The target was a DNA primase from Rhodobacterales, with the sequence: MSRLSVALFSASLAFLSGAGSPALAESDAERAARCTGQANIVTRAVELRADGADQGTATARLEASDSGIDPKYAPSISVLVGWIYTLPVDQLTPETSIAFQTQCLGYKP

The starting binder was an antibody Fv: VH: QVQLQESGPGLVKPSQTLSLTCSFSGFSISGSFGFYGWIRQPSGKGLEWLAHIFGETPPTYNPSLKSRLTISKDTSKNQVSLKITSVTAADTAVYFCAHISFDLLAFDYWGQGTLVTVSS VL: DIQMTQSTSSLSASVGDRVTITCRASQSIDGNLNWYQQKPGKAVKLLIYYASNLQSGVPSRFSGSGSGTDYTLTISSLQQEDFATYFCQQSSITPWTFGQGTKLEIK

Predicted structure:
């Protein structure tokens, strides 16, 4: 936890919460859009790992300009791929992306 | 200031269930974007990761103990718990709870640890 | 499982010395390597994450380097408070595993 309290925010909390706009708090609509975009990265990472790509290959593939990932969420790619590559193989399912999105939507720093 | 504090029985008899609780202060685990995990260290030995949990995803367990471990969260009490069934003397150790930063994939905050002894 | 080996279990040094502690993974971990400091009776402290990044609040005399399977922690000028046990840990894939530790002692 990179200091998840309101008074303590790390690059990871700001990064995952969409705080790339330092002057403005994230609205409910902005959080929903970010969580959807980041859940798409999770889905893609699950698919790449299930297909046999190593972590570095998966990260590079999703960071590529032709990946289809919205550039706004590109800074979160390496973190999300890193997490997916720690998982037991039996958790490489669509349910993982759904669970991520649920957690993302419930987090209001 | 974020603080983690383990509590547990101190002494457990063989074959019983060891129950440990980690209480968090200085932040809320409800809706948090990090992992919560348990690590143990037998006397004079190295550190062994046991389990961690992230949100609503299935817990991840060390396969060497998987059938004996259960990790859970209680957001209303701001606590994370670990149970180890059928303990033996090999389970004697200092038990640490820790927060794992999602970004860092590293244990960035640890409790001070609690000693659990398994003895007749 | 990925085994983490710290070939030196104990190292003696003096205040002011430059100290290097090594860690080897049994397979490539792509920089997913963390370093921790443990002192008796104290909470374990994260020093370095992702091989080379200094955790907030850790003195700049600590640094990490390495890639693939070989990693190092360096203390550039040893201080009295740095006598402790140091662990490396991989977070590439579960089970997450630690090296057995290197105890840094006063010479």
């Amino acid at each position: 936890m990179s200091r998840l309290s309101v008074a303590l925010f790390s690059a990871s909390l700001a990064f995952l919460s969409g705080a790339g706009s330092p002057a403005l708090a994230e609205s409910d609509a902005e959080r929903a859009a970010r969580c959807t975009g980041q859940a798409n990265i999770v889905t893609r990472a699950v698919e790449l790992r299930a297909d046999g790509a190593d972590q570095g290959t998966a990260t590079a593939r999703l960071e590529a300009s032709d990946s289809g990932i919205d550039p706004k969420y590109a800074p979160s790619i390496s973190v999300l791929v890193g997490w997916i590559y720690t998982l037991p193989v039996d958790q490489l399912t669509p349910e993982t992306s759904i669970a991520f999105q649920t957690q993302c939507l419930g987090y209001k720093p | 200031q974020v603080q983690l504090q383990e509590s547990g029985p101190g002494l457990v008899k063989p074959s019983q269930t060891l129950s440990l609780t980690c209480s968090f202060s200085g932040f809320s685990i409800s809706g948090s974007f990090g992992f919560y995990g348990w690590i143990r260290q037998p006397s004079g030995k190295g550190l062994e990761w046991l389990a961690h949990i992230f949100g609503e995803t299935p817990p991840t367990y060390n396969p060497s103990l998987k059938s004996r471990l259960t990790i859970s969260k209680d957001t209303s009490k701001n606590q994370v718990s670990l149970k180890i069934t059928s303990v033996t003397a090999a389970d004697t150790a200092v038990y640490f709870c820790a927060h794992i930063s999602f970004d860092l994939l590293a244990f960035d905050y640890w409790g001070q640890g609690t000693l659990v002894t398994v003895s007749s | 499982d990925i085994q983490m080996t710290q070939s030196t279990s104990s190292l003696s040094a003096s205040v002011g010395d430059r100290v290097t502690i090594t860690c080897r993974a049994s397979q490539s971990i792509d920089g997913n390597l963390n370093w921790y400091q443990q002192k008796p009776g104290k909470a374990v402290k994260l020093l370095i994450y992702y091989a080379s990044n200094l955790q907030s609040g850790v003195p700049s005399r600590f640094s990490g380097s390495g890639s693939g399977t070989d990693y190092t922690l360096t203390i550039s000028s040893l201080q009295q408070e740095d006598f402790a046990t140091y662990f490396c840990q991989q977070s590439s894939i579960t089970p997450w595993t630690f090296g057995q530790g290197t105890k840094l002692e006063i010479k």

The site centred on two helical stretches of the target, one carrying V79, L80, W83 and T86 and the other F100, Q103 and C104, with P88 and Q91 in a loop between them. Heavy-chain F33, F35, F54 and F102 lay against the helices, CDR-H2 reached the loop, and CDR-L3 met target T86. Numbering runs sequentially along each chain and follows no antibody scheme. All structures and outcomes were computed, and none was tested by experiment. Each round altered the working design, meaning the best variant so far, and was judged against it.

The first round made heavy-chain S32→T in CDR-H1, where the serine had a backbone hydrogen bond with target Q103. This was predicted to destabilize the complex greatly. The variant could not be placed reliably on the target, so crowding by the added methyl group was only a possible explanation.

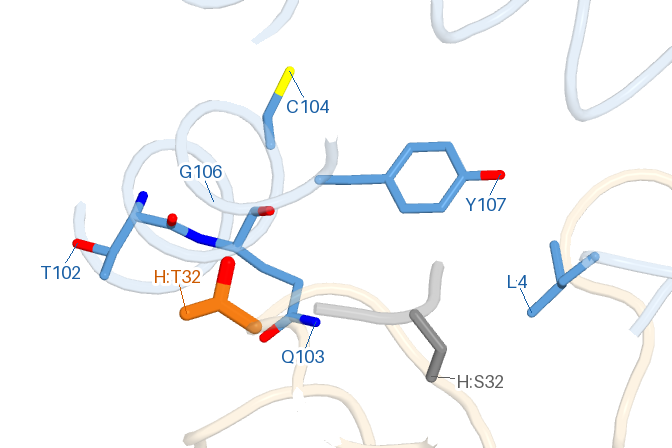
Heavy-chain S32→T is overlaid on the earlier pose near target Q103, C104 and Y107, with the old side chain gray, the new one orange and target residues blue. Dashes in these pictures mark polar contacts in a single prediction; the description keeps to bonds found in a majority of the models.

Round two tried heavy-chain S101→F, at a CDR-H3 serine with no consistent target contact. The prediction was a less stable complex. No dependable binding geometry emerged, though a bulky ring here may have disturbed the loop that presented neighbouring heavy-chain F102.

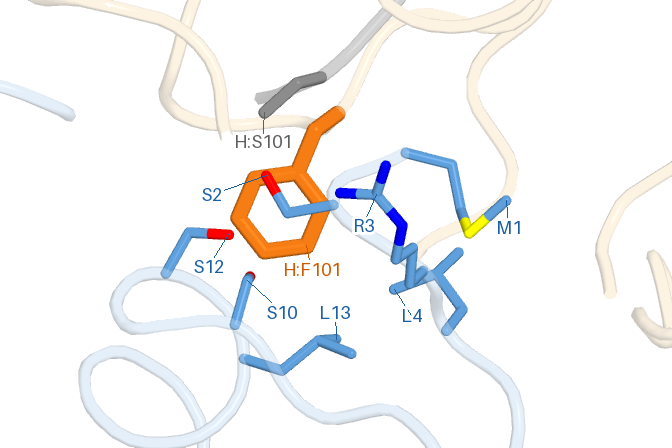
Heavy-chain S101→F is superimposed on the earlier pose beside target R3, L4, S12 and L13.

In round three, light-chain W96→F changed a CDR-L3 residue that rested against target T86. The substitution was predicted to stabilize the complex substantially, and it entered the working design. Phenylalanine touched the same threonine, so the contacts did not explain the gain. The smaller ring may have fitted more easily where the two variable domains met the target.

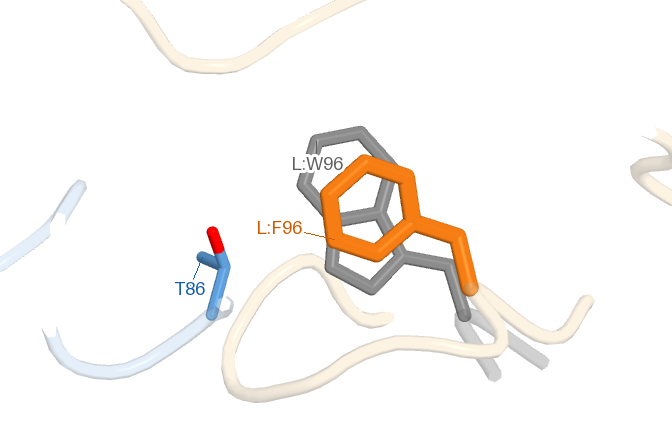
Light-chain W96→F is shown next to target T86.

Heavy-chain F102→Y, in round four, added a hydroxyl to the CDR-H3 ring that sat against target V79, L80 and W83. A large destabilization was predicted. The variant's position was uncertain, but such a hydrophobic patch would plausibly offer a hydroxyl neither room nor a hydrogen-bond partner.

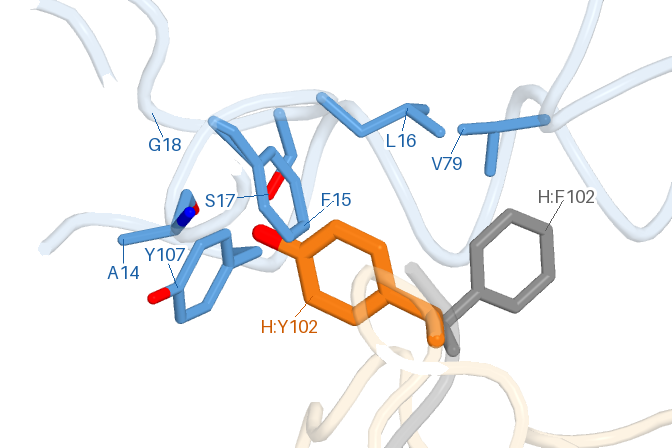
Heavy-chain F102→Y is laid onto the earlier pose near target F15, L16, V79 and Y107.

Round five made light-chain I93→F, at another CDR-L3 residue in contact with target T86. The complex was predicted to be much less stable. The phenylalanine only grazed target R49, Y85 and T86, suggesting that a flat ring could not reproduce the close fit of the branched isoleucine.

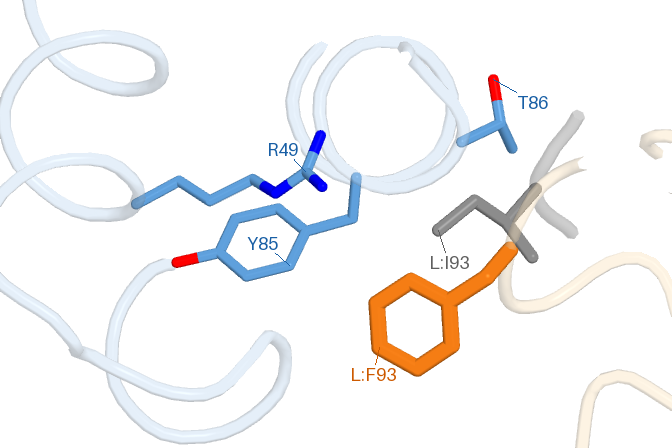
Light-chain I93→F appears with target R49, Y85 and T86.

Round six combined heavy-chain D103→G/L104→Q in CDR-H3. In the working design the aspartate just brushed target V79, and the leucine had no persistent partner. Together the substitutions were predicted to destabilize the complex. The Fv shifted, leaving the glycine marginally in touch with target E26, R34 and P109 and the glutamine unengaged. Heavy-chain T57 moved from target A99 to W83, and heavy-chain S32 lost its hydrogen bond. A looser loop might have been responsible, but neither substitution could be blamed separately.

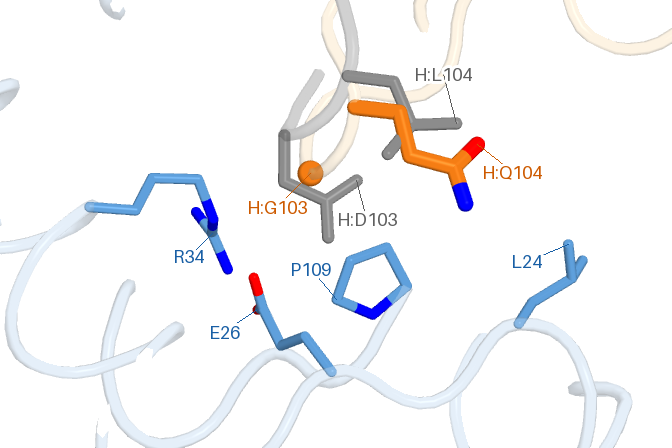
Heavy-chain D103→G/L104→Q is shown near target E26, R34 and P109, with the old binder laid onto the new pose.

Light-chain S92→H followed in round seven, at a CDR-L3 serine on the fringe of target Y85 and T86. It was predicted to destabilize the complex severely. Without a trustworthy placement the cause stayed unclear, although the imidazole may have been too large for this part of the loop.

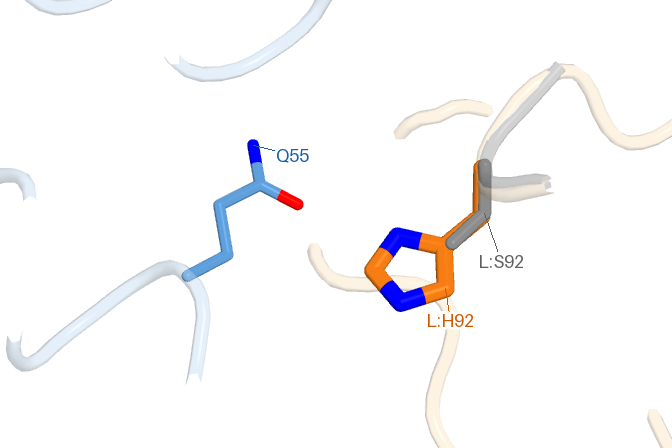
Light-chain S92→H is drawn with target Q55.

Round eight made heavy-chain P58→L in CDR-H2, where the proline leaned on target Q91. This was predicted to stabilize the complex and was carried forward. The leucine reached target E95, T96 and A99, while heavy-chain T60 gained a hydrogen bond to target Q91. Heavy-chain S32, T57 and L105 lost their respective contacts with target Q103, A99 and G82. The longer hydrophobic side chain against the helix, along with the new hydrogen bond, apparently outweighed those losses.

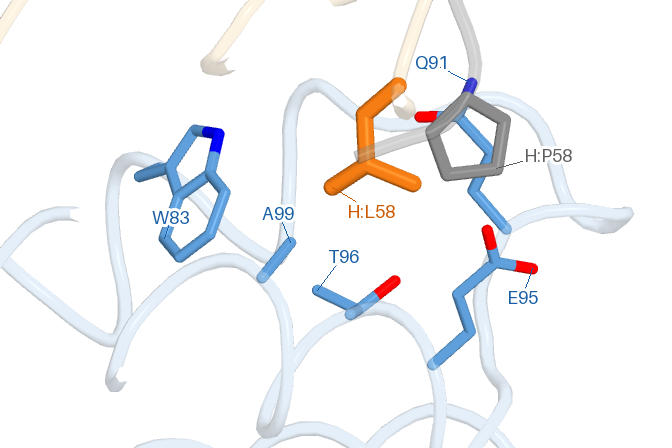
Heavy-chain P58→L is shown among target Q91, E95, T96 and A99, with the old binder superimposed on the new pose.

In round nine, heavy-chain F102→S removed the ring then nestled among target F9, V79, L80 and W83. Predicted stability fell. In a shifted pose, the serine touched target V79 and G82 and made a backbone hydrogen bond with target Q55. Heavy-chain F33 left target Q103, C104 and Y107 for S76 and V79, and heavy-chain S30 hydrogen-bonded to target Y107. The missing ring had probably helped hold the Fv in register.

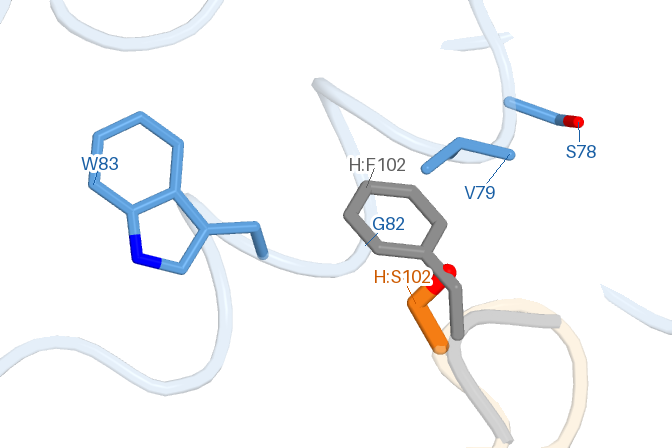
Heavy-chain F102→S appears beside target V79, G82 and W83, with the old binder overlaid on the new pose.

Round ten paired heavy-chain F35→V/D103→G. The CDR-H1 phenylalanine had lain against target W83, and the aspartate against target F9. The pair was predicted to destabilize the complex strongly. The valine made no lasting contact and the glycine scarcely reached target V79, although a shift brought heavy-chain F33 onto target L16 and heavy-chain L58 onto target Q91. Lost aromatic packing was a plausible cost, but it could not be separated from the effect of the glycine.

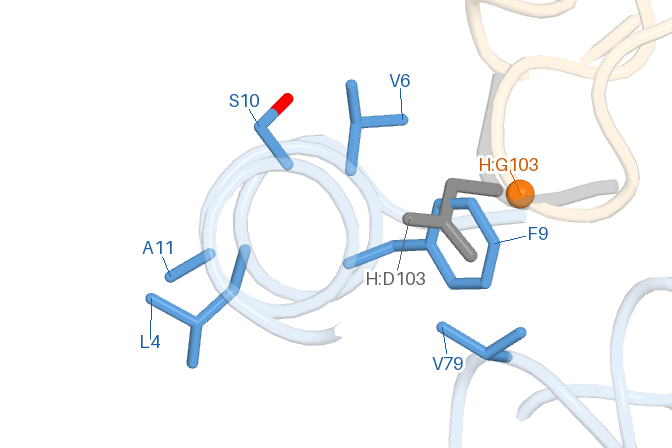
Heavy-chain D103→G is shown with target V6, F9 and V79.

Heavy-chain G31→Q, in round eleven, added a side chain where CDR-H1 skimmed target G106 and Y107. Predicted stability was essentially unchanged, and the working design kept its glycine. The glutamine made only glancing contact with those residues and target K108, as might be expected at an exposed rim.

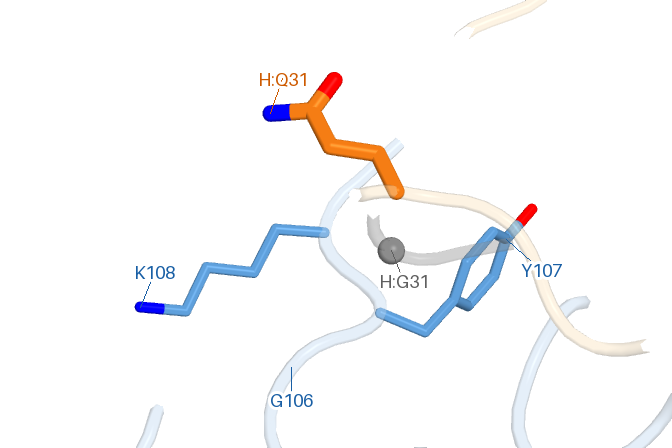
Heavy-chain G31→Q lies alongside target G106, Y107 and K108.

Round twelve tried heavy-chain L58→T, replacing the leucine that covered target E95, T96 and A99. The substitution was predicted to destabilize the complex. Threonine only brushed target Q91 and A99, the pose moved, and light-chain Y50 lost contact with target R3. Like the original proline, it probably lacked the nonpolar reach to settle against the helix.

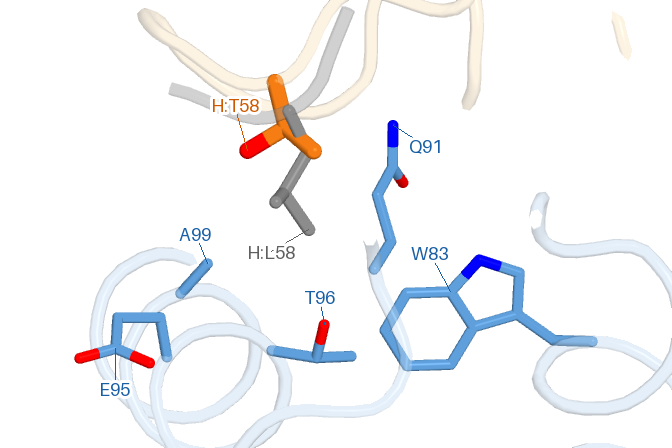
Heavy-chain L58→T is drawn with target Q91, E95, T96 and A99.

Round thirteen made heavy-chain F102→Y again, now in the design carrying heavy-chain L58, where the phenylalanine contacted target F9, V79, L80 and W83. Once more the predicted destabilization was large. Of those partners, tyrosine kept only V79. As the Fv shifted, heavy-chain L58 and L105 picked up target Q91 and T86 respectively, and light-chain Y50 came away from target R3. This supported the idea that the patch accommodated a hydroxyl poorly.

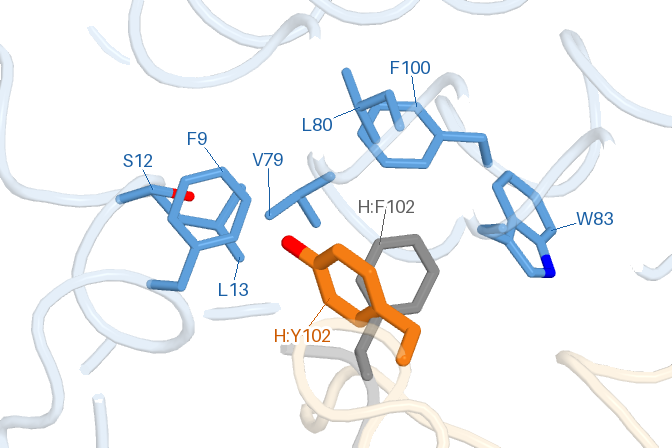
Heavy-chain F102→Y is shown amid target F9, V79, L80 and W83.

In round fourteen, heavy-chain D103→H replaced the aspartate lying against target F9. The effect on predicted stability was about neutral, and the substitution was not kept. The pose shifted, with histidine lightly touching target V6 and V79, so neither the negative charge nor the earlier contact seemed essential.

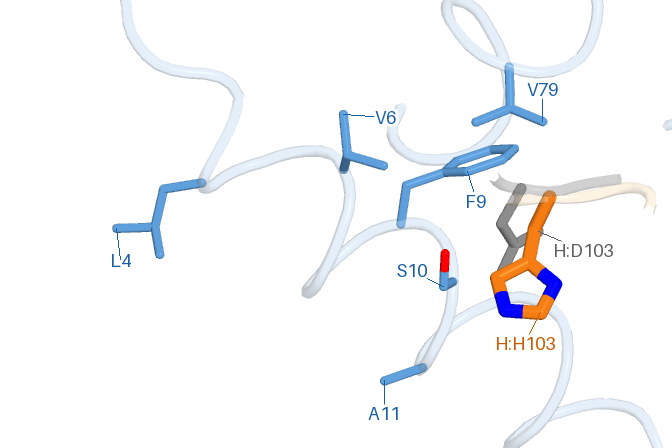
Heavy-chain D103→H appears near target V6, F9 and V79.

Round fifteen joined heavy-chain D103→W/light-chain D30→W. The former aspartate touched target F9, while the latter, in CDR-L1, had no regular partner. The combination was predicted to destabilize the complex. The Fv adopted a different pose, in which heavy-chain W103 lay against target F100, Q103, C104 and Y107 and made a backbone hydrogen bond with target Q38. Light-chain W30 met target P71. The heavy-chain tryptophan thus took surface previously used by heavy-chain F33, so the new contacts probably came at the expense of existing ones. Each substitution's share remained unknown.

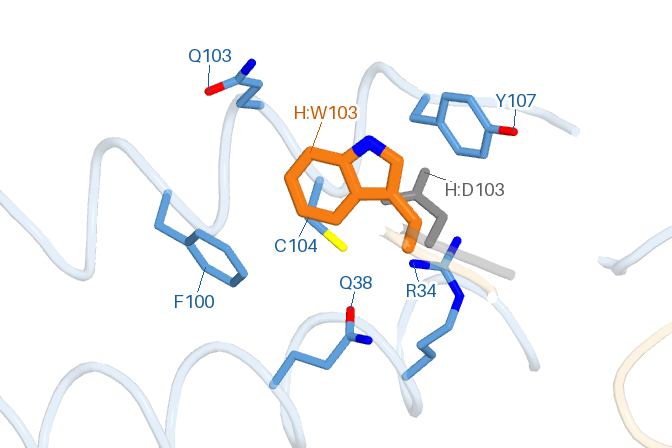
Heavy-chain D103→W is shown with target Q38, F100, Q103, C104 and Y107, with the old binder laid onto the new pose.

Heavy-chain T60→I, in round sixteen, altered the CDR-H2 threonine that rested on target P88 and hydrogen-bonded to target Q91. The complex was predicted to be about as stable as before, and threonine stayed. Isoleucine packed against both residues, and a shift also brought heavy-chain L58 against target Q91. The extra packing may have offset the lost hydrogen bond.

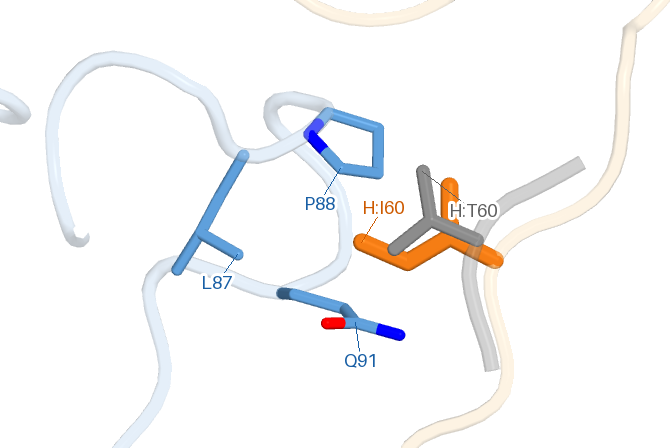
Heavy-chain T60→I sits beside target L87, P88 and Q91.

Round seventeen made heavy-chain G55→Q/F102→Q. The CDR-H2 glycine had been just within reach of target Q103, and the phenylalanine had occupied the patch of target F9, V79, L80 and W83. A sharp loss of stability was predicted. Heavy-chain Q55 met target F100, while heavy-chain Q102 retained only target V79. The pose shifted, bringing heavy-chain F35 and H52 to target T86 and pulling heavy-chain F33 off target Q103, C104 and Y107. A polar amide on the hydrophobic patch was a likely contributor, given the other variants at position 102, though neither substitution was tested alone.

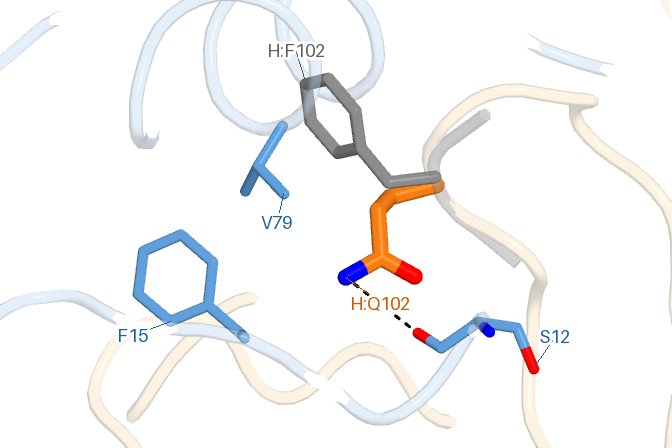
Heavy-chain F102→Q is drawn near target S12, F15 and V79, with the old binder superimposed on the new pose.

Round eighteen combined heavy-chain P59→K/S101→D. The CDR-H2 proline had a backbone hydrogen bond with target Q91, and the CDR-H3 serine had no sustained contact. The pair was predicted to stabilize the complex, and both joined the working design. Lysine preserved the backbone bond, aspartate found no steady partner on the target, and heavy-chain L58 gained contact with target W83. The benefit may have come indirectly through loop shape, and it could not be assigned to either substitution.

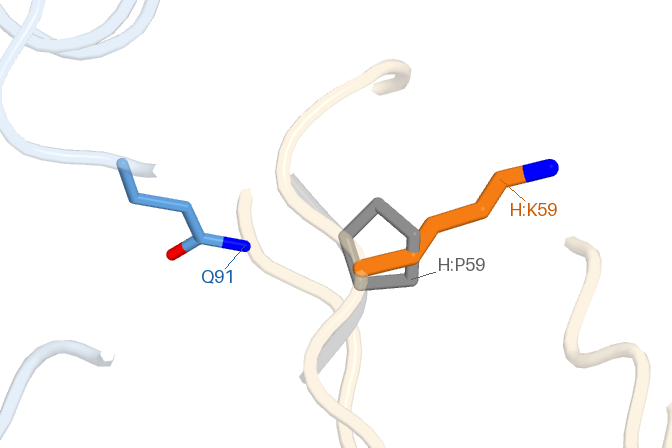
Heavy-chain P59→K is shown next to target Q91.

The best design overall carried heavy-chain P58→L/P59→K/S101→D and light-chain W96→F, and was predicted to form a far more stable complex than the start, with a confidently modelled interface. Its sequence was: VH: QVQLQESGPGLVKPSQTLSLTCSFSGFSISGSFGFYGWIRQPSGKGLEWLAHIFGETLKTYNPSLKSRLTISKDTSKNQVSLKITSVTAADTAVYFCAHIDFDLLAFDYWGQGTLVTVSS VL: DIQMTQSTSSLSASVGDRVTITCRASQSIDGNLNWYQQKPGKAVKLLIYYASNLQSGVPSRFSGSGSGTDYTLTISSLQQEDFATYFCQQSSITPFTFGQGTKLEIK

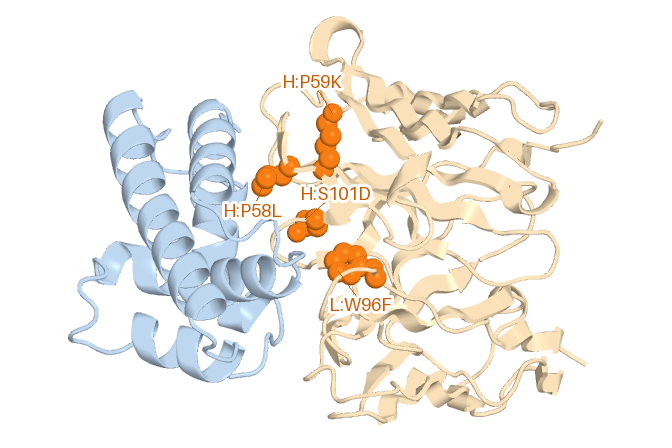
The whole final complex is shown with the target pale blue, the binder pale orange and the side chains that differ from the start as orange spheres.

Taken together, the predictions favored nonpolar aromatic rings against the target's helices. In the final model, heavy-chain F102 lay among target L16, V79, L80, W83 and F100, and every variant that replaced it fared worse. Heavy-chain F33, F35 and F54 extended that cover across target W83, F100, Q103, C104 and Y107, although none was varied alone. At heavy-chain 58, leucine, which ended against target W83, T96 and A99, was preferred to proline or threonine.

Around target T86, the predictions favored a compact CDR-L3, with light-chain S92, I93 and F96 each preferred to a larger side chain and light-chain T94 hydrogen-bonding to the target backbone. The target's loop was held by hydrogen bonds from heavy-chain K59 and T60 to target Q91, and by a salt bridge from heavy-chain framework K66 to target D90. Near the target's N-terminus, light-chain N32 and Y50 hydrogen-bonded to target R3.

Heavy-chain positions 31, 60 and 103 each tolerated a substitution without predicted gain, while heavy-chain K59 and D101 were favored as a pair. The predictions argued against polar groups at heavy-chain 102, threonine at heavy-chain 32, a bulky ring at heavy-chain 101 and added bulk in CDR-L3, and they disfavored the variants that drew heavy-chain F33 away from target Q103, C104 and Y107.